The binder, a nanobody, covered a helical surface of a nucleotidyltransferase from unclassified Elusimicrobiota. Nonpolar side chains lay there among lysines, arginines and glutamates. All structures and changes in binding described here came from computation, and none was measured experimentally.

Target sequence: MDRLKIRLEESKKACKTFLDALNVKDPTTLERDGTIQRFEYTFETVWKTVQLYLTEVESLPANSPKGVFRALGESGILSASETIQALAMADDRNRTVHTYIEAVAAQIYSQLKEYSVLLSEIIRRISKKSSKV

Starting nanobody: QVQLQESGGGLVQAGGSLRLSCAASGTTLKYKRVGWYRQAPGKEREFVAAISYFGGTDYADSVKGRFTISRDNAKNTVYLQMNSLKPEDTAVYYCAVLDLLSDGPGDVYYWGQGTQVTVSS

This is the structural model for those sequences.
């Protein structure tokens, strides 16, 4: 439980830096690429925190980003529509290796505000559930 | 320049209903977590309800089943429908923009000016 609390705080910090990057208006190419990198880091931090939450609180092992998001959907923490969005987010996370292609970077960037809110909401919900001791 | 303006307060008899509105200027509420707090005289400001971008809602135990929070993104407005009002609901009600990651009143980014709700017996 102490390990989960530490990972939740790390995830909150990652979410805050990602949200801050998205407040930059009319970003340069460098600022956009940096925001995509914050998405990558935040996504990895969050899904691994969810993995730990599922193991320690729900006793539901899951071994991949999509696996953890489906488990959140099955447990009712995410709605069906939120689960679909989380799975699409996982696909875009995998596509970030191709952001040297301008069209790919622009398409991924256009989704990042919604993804930042989704990642933040996931952390808030599991943080709230894990604080019931 | 963010401003949150509450409206819809007033005097109502116990068992009655009111609908509060919170209109924002200087920011868009769409992606934000927005909530309502209330403060009775001599008491600390307490959480009432919040709504998130994806439609998730949270309620204080004291208002569950009686109050409903909703939003209209086209009007940049959040609502609190208050049914089955009790004298204990008498307070100044404040709209707030909250941190996406926290429910505590110390993590409020912006407060509205408040609207008085008075429930008579």
């Amino acid at each position: 439980m102490d390990r989960l609390k530490i990972r939740l705080e790390e995830s909150k910090k990652a979410c805050k830096t990602f949200l801050d990057a998205l407040n930059v208006k009319d970003p340069t190419t460098l600022e956009r690429d940096g925001t995509i990198q914050r998405f990558e880091y935040t996504f990895e931090t969050v899904w691994k925190t969810v993995q730990l939450y599922l193991t320690e609180v729900e006793s539901l092992p899951a071994n991949s980003p999509k696996g953890v998001f489906r488990a959140l959907g099955e447990s009712g923490i995410l709605s069906a529509s939120e689960t679909i969005q989380a799975l699409a987010m996982a696909d875009d996370r995998n596509r970030t290796v191709h952001t040297y292609i301008e069209a790919v970077a622009a398409q991924i960037y256009s989704q990042l505000k919604e993804y930042s809110v989704l990642l933040s909401e996931i952390i808030r919900r599991i943080s709230k559930k894990s604080s019931k001791v | 320049q963010v401003q949150l303006q509450e409206s819809g307060g007033g005097l109502v008899q116990a068992g009655g209903s009111l609908r509060l509105s919170c209109a924002a200027s200087g920011t868009t509420l769409k992606y934000k977590r927005v909530g309502w707090y209330r403060q009775a005289p001599g008491k600390e400001r307490e959480f009432v309800a919040a709504i998130s971008y994806f439609g998730g809602t949270d309620y204080a135990d004291s208002v569950k089943g009686r109050f409903t929070i909703s939003r209209d993104n086209a009007k940049n407005t959040v609502y609190l429908q208050m049914n089955s009002l009790k004298p204990e609901d008498t307070a100044v009600y404040y709209c707030a923009v909250l941190d996406l990651l926290s429910d505590g009143p110390g993590d409020v980014y912006y407060w509205g000016q408040g609207t008085q709700v008075t429930v008579s017996s």

Residues are numbered sequentially along each chain, not by an antibody scheme. In the starting design, CDR1 reached target Lys113, Val117 and Arg124, CDR2 spread from Glu82 and Glu114 to Lys128, and CDR3 bridged the Lys12 to Leu19 stretch and the Val117 to Lys128 stretch. Each mutant was made from the running best and compared with it.

## Mutant 1: position 33

With alanine in place of Arg33 in CDR1, predicted affinity fell sharply. The binder's arginine had packed against target Arg124, despite their shared positive charge, and the mutant could not be placed reliably on the target. Arginines can stack through their flat guanidinium groups, so the packing may have outweighed the repulsion.

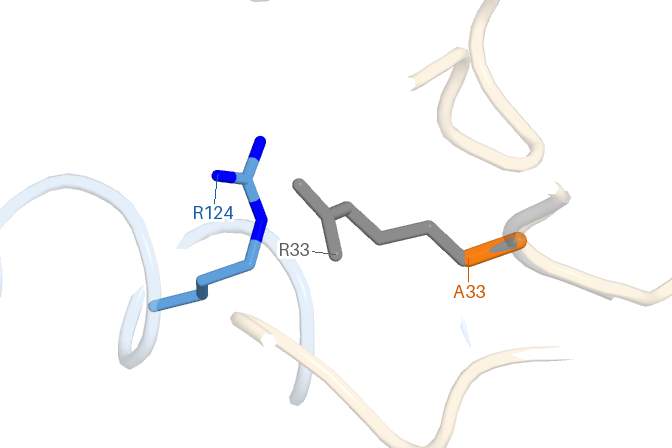
Alanine in place of Arg33, laid onto the earlier design's pose near target Arg124, with the old side chain gray, the new one orange and target residues blue. Only one of the repeated predictions is pictured each time, with dashes for its possible hydrogen bonds; a bond that most other predictions lack is treated as absent in the text.

## Mutant 2: position 99

Serine in place of Asp99 in CDR3 scored below the running best. The aspartate had no consistent contact with the target, yet the binding position became uncertain without it. The contacts did not explain this, although a role in shaping the loop was possible.

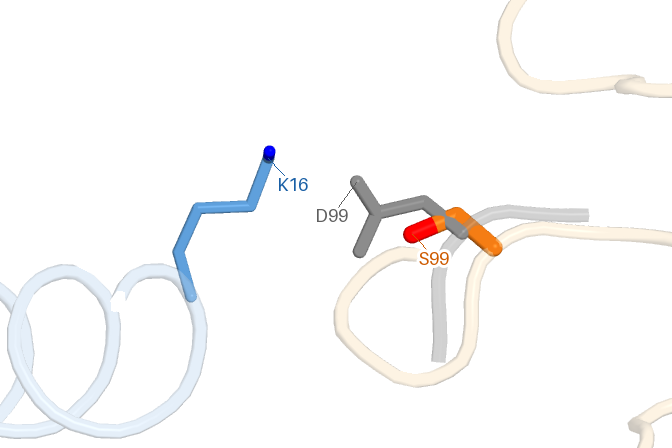
Serine in place of Asp99, shown with target Lys16.

## Mutant 3: position 53

Proline in place of Tyr53 in CDR2 left computed binding about level. Tyrosine had hydrogen-bonded to target Glu114 and packed against Glu114 and Val117, whereas proline rested on Val117 and Glu121. Binder Asp58 also lost its salt bridge to target Lys128, and binder Leu100 its contact with Leu19. The tyrosine's hydrogen bond appeared dispensable, and the starting design was retained.

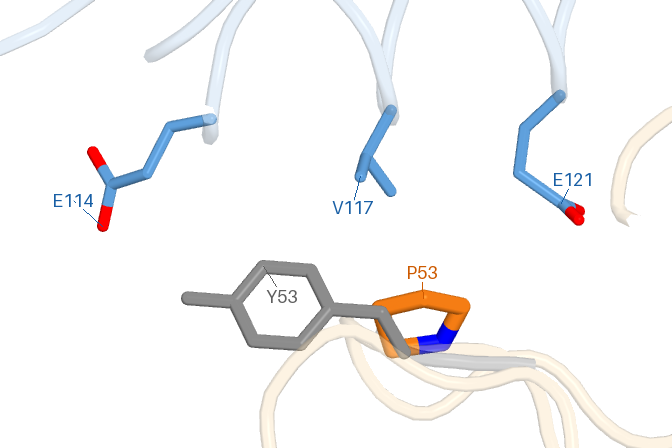
Proline in place of Tyr53, shown with target Glu114, Val117 and Glu121.

## Mutant 4: position 101

Predicted affinity held roughly steady with valine in place of Leu101 in CDR3. Leucine had lain against target Lys12, Cys15, Lys16, Ser120 and Ile123. The shorter valine kept the two lysines and the serine, suggesting that a smaller nonpolar group was enough. The edit was not carried forward.

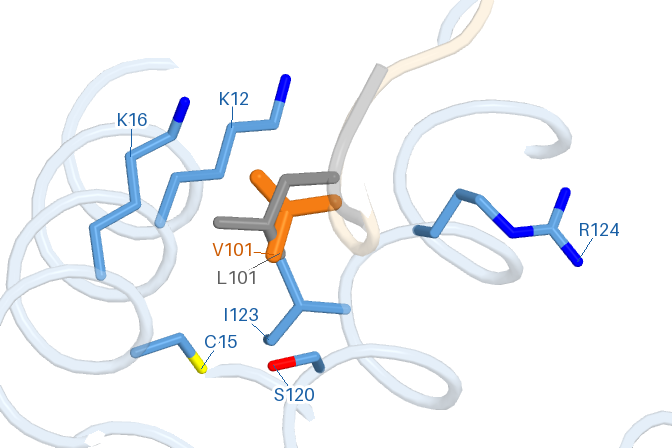
Valine in place of Leu101, shown with target Lys12, Cys15, Lys16, Ser120, Ile123 and Arg124.

## Mutant 5: position 56

Serine in place of Gly56 in CDR2 scored above the starting design and became the running best. Both residues only grazed target Arg125, and binder Ser52 lost its hydrogen bond to target Glu121, so the contacts gave no reason for the gain. Serine allows less backbone freedom than glycine and may have steadied the loop.

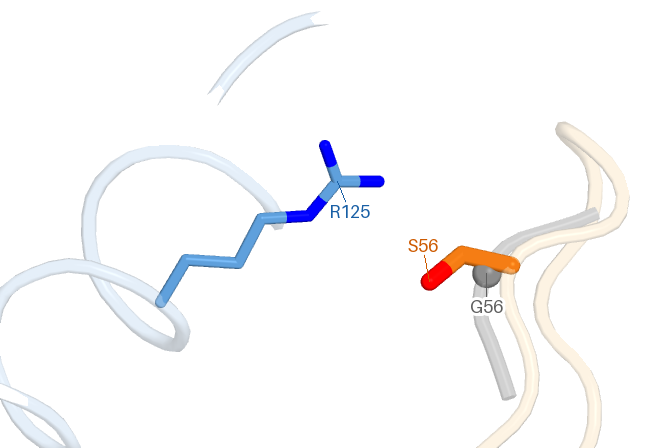
Serine in place of Gly56, shown with target Arg125.

## Mutant 6: position 100

Phenylalanine in place of Leu100 in CDR3 was expected to make a much weaker binder. Leucine had sat against target Leu19, Val117 and Ser120, between the two helical stretches. The mutant had no dependable docked arrangement, perhaps because a rigid aromatic ring did not fit the space that the branched chain had filled.

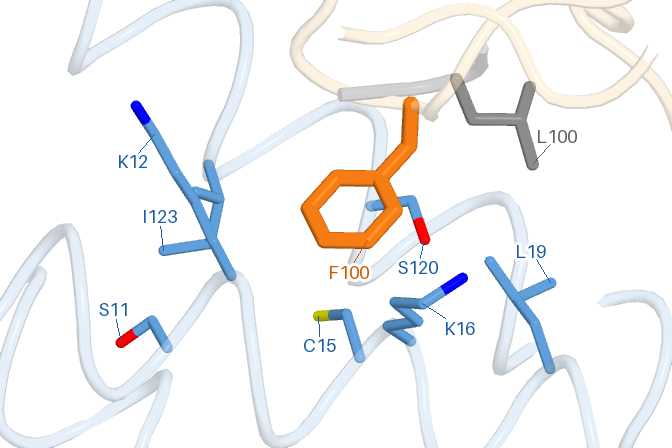
Phenylalanine in place of Leu100, shown with target Ser11, Lys12, Cys15, Lys16, Leu19, Ser120 and Ile123.

## Mutant 7: position 102

Computed binding went up with asparagine in place of Ser102 in CDR3, and the edit joined Ser56 in the running best. Serine had only brushed target Arg124, while asparagine hydrogen-bonded to target Lys12, a natural partner for its amide oxygen. Elsewhere, binder Ser56 gained a hydrogen bond to Glu82 and binder Asp103 began packing against Arg124. Asp103 lost its salt bridge to Lys128, and Leu100 its contact with Ser120. The gain may therefore have reflected both the new bond and this wider shift.

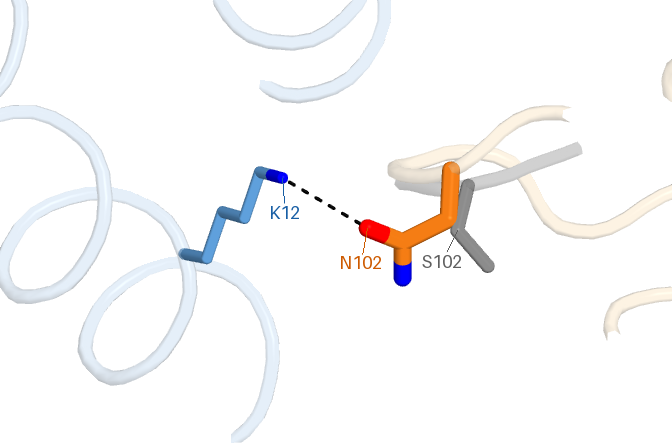
Asparagine in place of Ser102, shown with target Lys12.

## Mutant 8: position 52

Tyrosine in place of Ser52 in CDR2 scored far below the running best. Serine had made only glancing contact with target Glu82, Glu121 and Arg125. Tyrosine packed against all three and hydrogen-bonded to Glu82 and Arg125. However, binder Tyr53 and Phe54 both left target Val117, and Phe54 picked up Gln85. The large ring seemed to have pushed the loop off a nonpolar contact that mattered more than the new bonds.

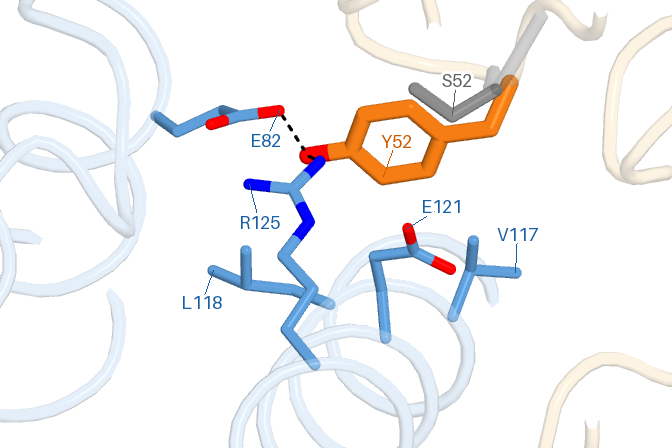
Tyrosine in place of Ser52, shown with target Glu82, Val117, Leu118, Glu121 and Arg125.

## Mutant 9: position 33

Tryptophan in place of Arg33 made predicted affinity fall steeply. The arginine's packing against target Arg124 gave way to an interface that could not be modelled with confidence. Aromatic rings often stack well on arginine, but a large flat surface was apparently no substitute here.

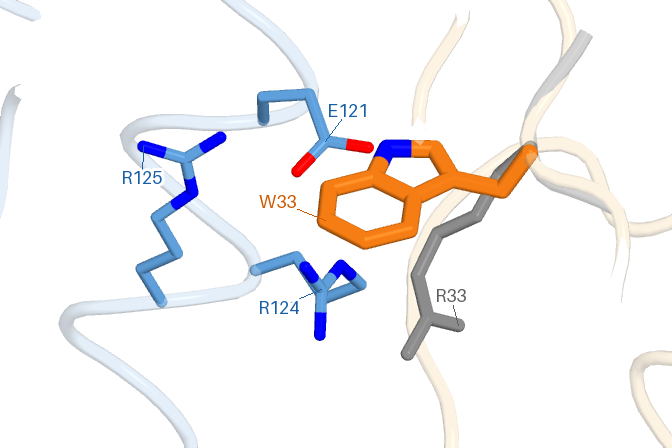
Tryptophan in place of Arg33, laid onto the earlier design's pose near target Glu121, Arg124 and Arg125.

## Mutant 10: position 53

With asparagine in place of Tyr53, computed binding went down by a wide margin. Asparagine still touched target Val117 but lost the hydrogen bond and packing with Glu114. Binder Phe54 also left Glu114, Ser56 lost its bond to Glu82, and Asp103 stopped packing against Arg124. Since proline had been tolerated without that hydrogen bond, the likelier problem was a polar amide against the nonpolar Val117.

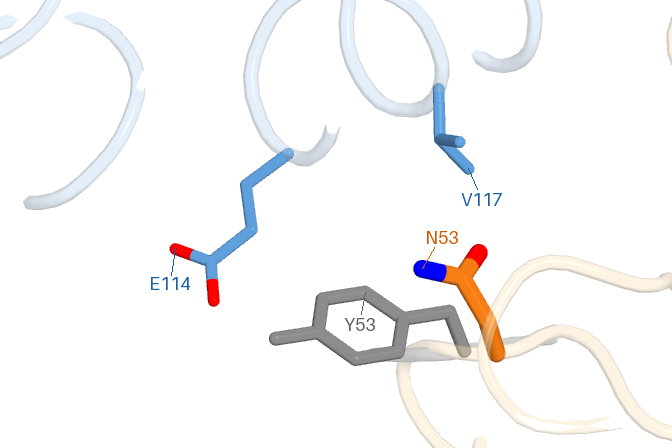
Asparagine in place of Tyr53, shown with target Glu114 and Val117.

## Mutant 11: position 58

Glutamate in place of Asp58 in CDR2 was expected to give a stronger binder, and it was carried forward with Ser56 and Asn102. In the preceding running best, the aspartate had formed a salt bridge with target Arg124 alone. Glutamate paired with both Arg124 and Lys128, its extra methylene probably bringing the same negative charge within easier reach of the two.

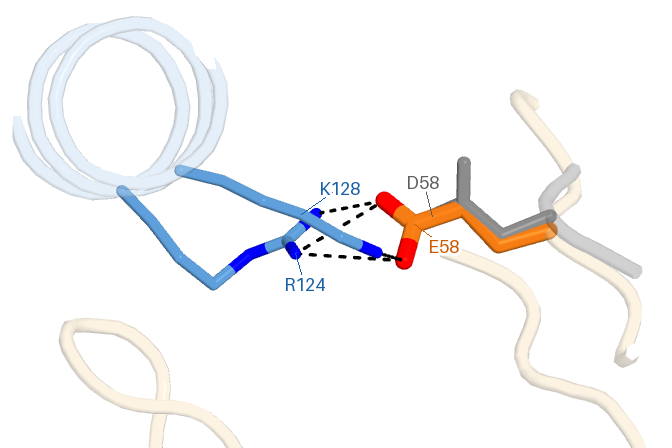
Glutamate in place of Asp58, shown with target Arg124 and Lys128.

## Mutant 12: position 33

Phenylalanine in place of Arg33 scored well below the updated running best. Where arginine had lain against target Arg124, no trustworthy contacts could be assigned. As with tryptophan, a neutral ring seemed unable to stand in for the long, charged side chain.

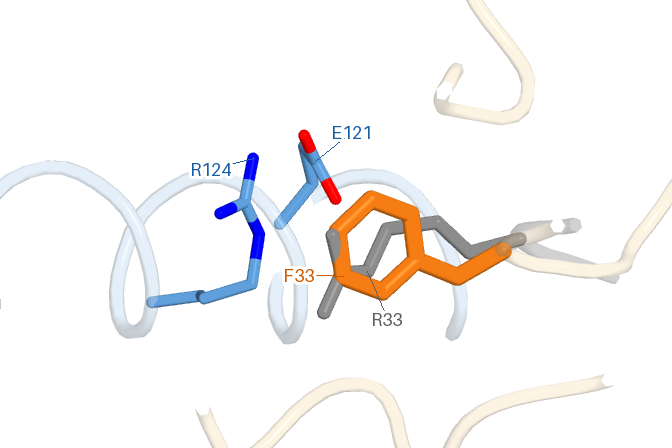
Phenylalanine in place of Arg33, shown with target Glu121 and Arg124.

## Mutant 13: position 100

Predicted affinity dropped heavily with tryptophan in place of Leu100. Leucine had been packing against target Leu19 and Val117, and the mutant's placement was left in doubt. Together with the phenylalanine result, this suggested a nonpolar site with little room for rings.

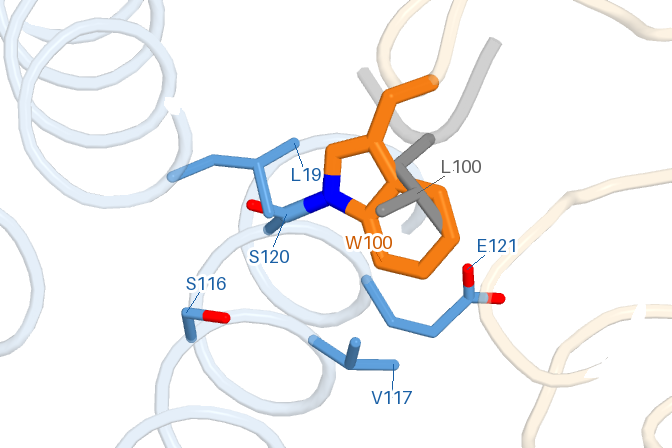
Tryptophan in place of Leu100, shown with target Leu19, Ser116, Val117, Ser120 and Glu121.

## Mutant 14: position 33

Isoleucine in place of Arg33 was expected to be a far weaker binder. No reliable complex emerged once the arginine beside target Arg124 was gone. Removing the like charge and offering an aliphatic surface evidently did not compensate for whatever arginine supplied.

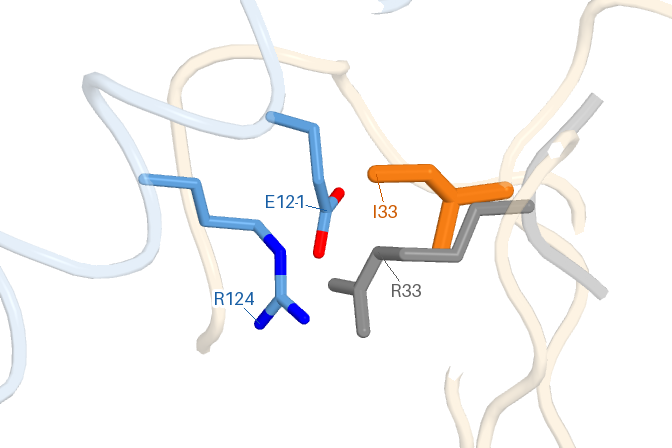
Isoleucine in place of Arg33, shown with target Glu121 and Arg124.

## Mutant 15: position 56

Glycine in place of Ser56, a return to the starting residue, sent computed binding down. Serine had been hydrogen-bonding to target Glu82, whereas glycine kept no regular contact. The reversal supported serine in a second background, where its hydroxyl offered a plausible reason for the preference, and Ser56 was kept.

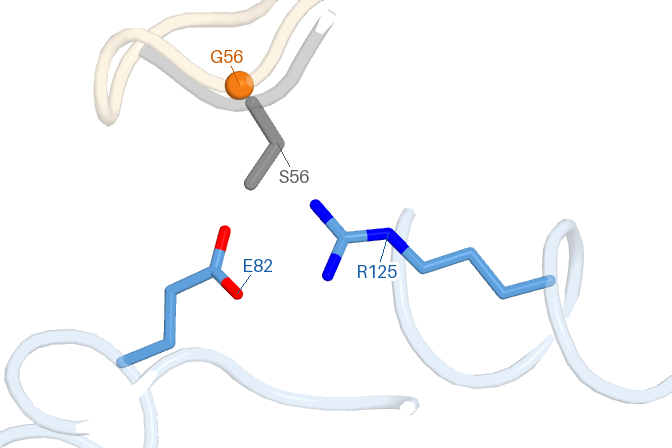
Glycine in place of Ser56, shown with target Glu82 and Arg125.

## Mutant 16: position 53

Phenylalanine in place of Tyr53 scored about the same as the running best. By this stage the tyrosine packed against target Glu114 and Val117 without a hydrogen bond, and phenylalanine did likewise. The nonpolar surface thus appeared to count for more than the hydroxyl. Tyrosine stayed.

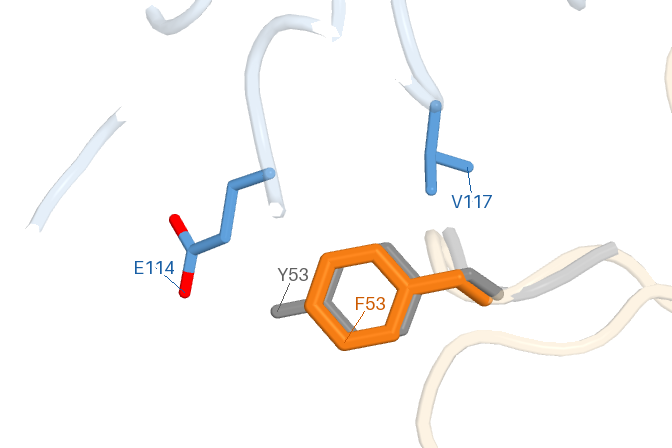
Phenylalanine in place of Tyr53, shown with target Glu114 and Val117.

## Mutant 17: position 33

Computed binding went down sharply with valine in place of Arg33. The contact with target Arg124 was replaced by an uncertain arrangement of the two proteins. Like isoleucine, valine lacked both the reach and the charge of arginine, and either could have mattered.

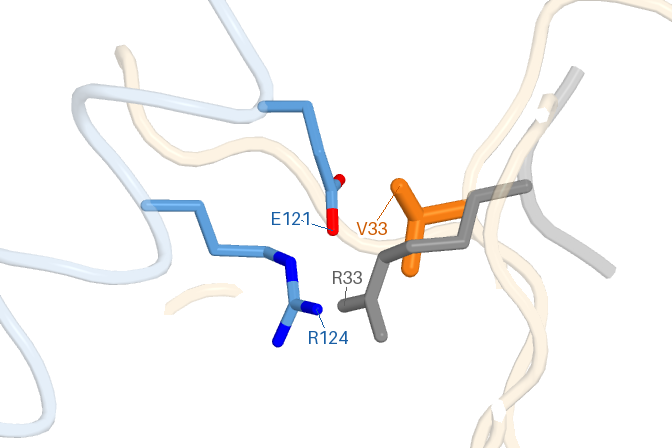
Valine in place of Arg33, shown with target Glu121 and Arg124.

## Mutant 18: position 33

Alanine in place of Arg33, now tested alongside Ser56, Glu58 and Asn102, again scored far below the running best. Without the arginine against target Arg124, the binder once more had no well-defined position. The gains elsewhere had apparently not relieved the dependence on this residue.

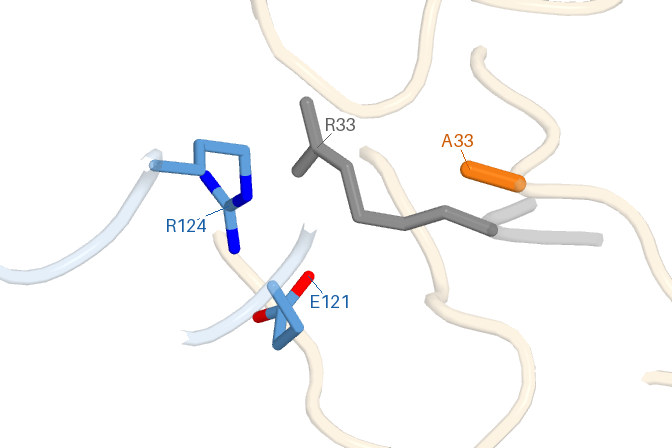
Alanine in place of Arg33, shown with target Glu121 and Arg124.

## The resulting design

The best design overall was mutant 11, which carried serine in place of Gly56, glutamate in place of Asp58 and asparagine in place of Ser102. It was expected to be a much stronger binder than the starting nanobody, and its interface was predicted with confidence.

Final sequence: QVQLQESGGGLVQAGGSLRLSCAASGTTLKYKRVGWYRQAPGKEREFVAAISYFGSTEYADSVKGRFTISRDNAKNTVYLQMNSLKPEDTAVYYCAVLDLLNDGPGDVYYWGQGTQVTVSS

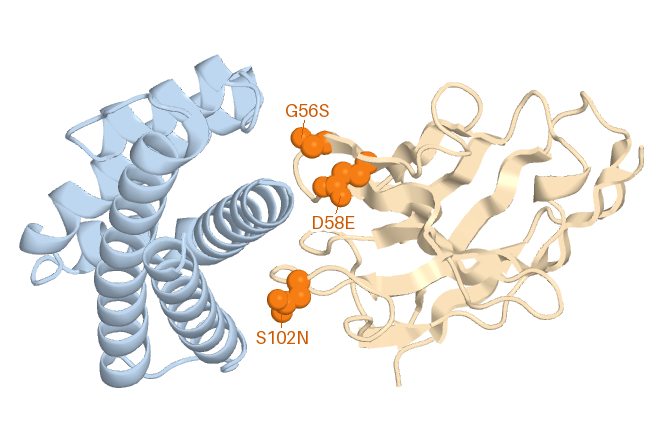
The whole final complex, with the target pale blue, the binder pale orange and the side chains that differ from the start as orange spheres.

## What the predictions favored

The predictions favored nonpolar cover over target Val117, supplied by binder Tyr31, Tyr53, Phe54 and Leu100. Position 53 accepted tyrosine, phenylalanine or proline. Position 100 did best with leucine, which also reached Leu19, and position 101 took leucine or valine beside target Lys12, Lys16 and Ser120.

Around this core, they favored polar side chains matched to the target's charges. Binder Glu58 paired with Arg124 and Lys128, Asp103 with Arg124, Asn102 with Lys12, and Ser56 with Glu82. Arg33 was preferred over all five neutral replacements despite its like-charged neighbor Arg124, although the reason remained unproven.

On these predictions, the edits to avoid were replacing Arg33, putting an aromatic ring at position 100, crowding position 52 with tyrosine, placing asparagine at position 53 and restoring glycine at position 56. Asp99 was also better kept than changed to serine, even though it had no lasting contact with the target.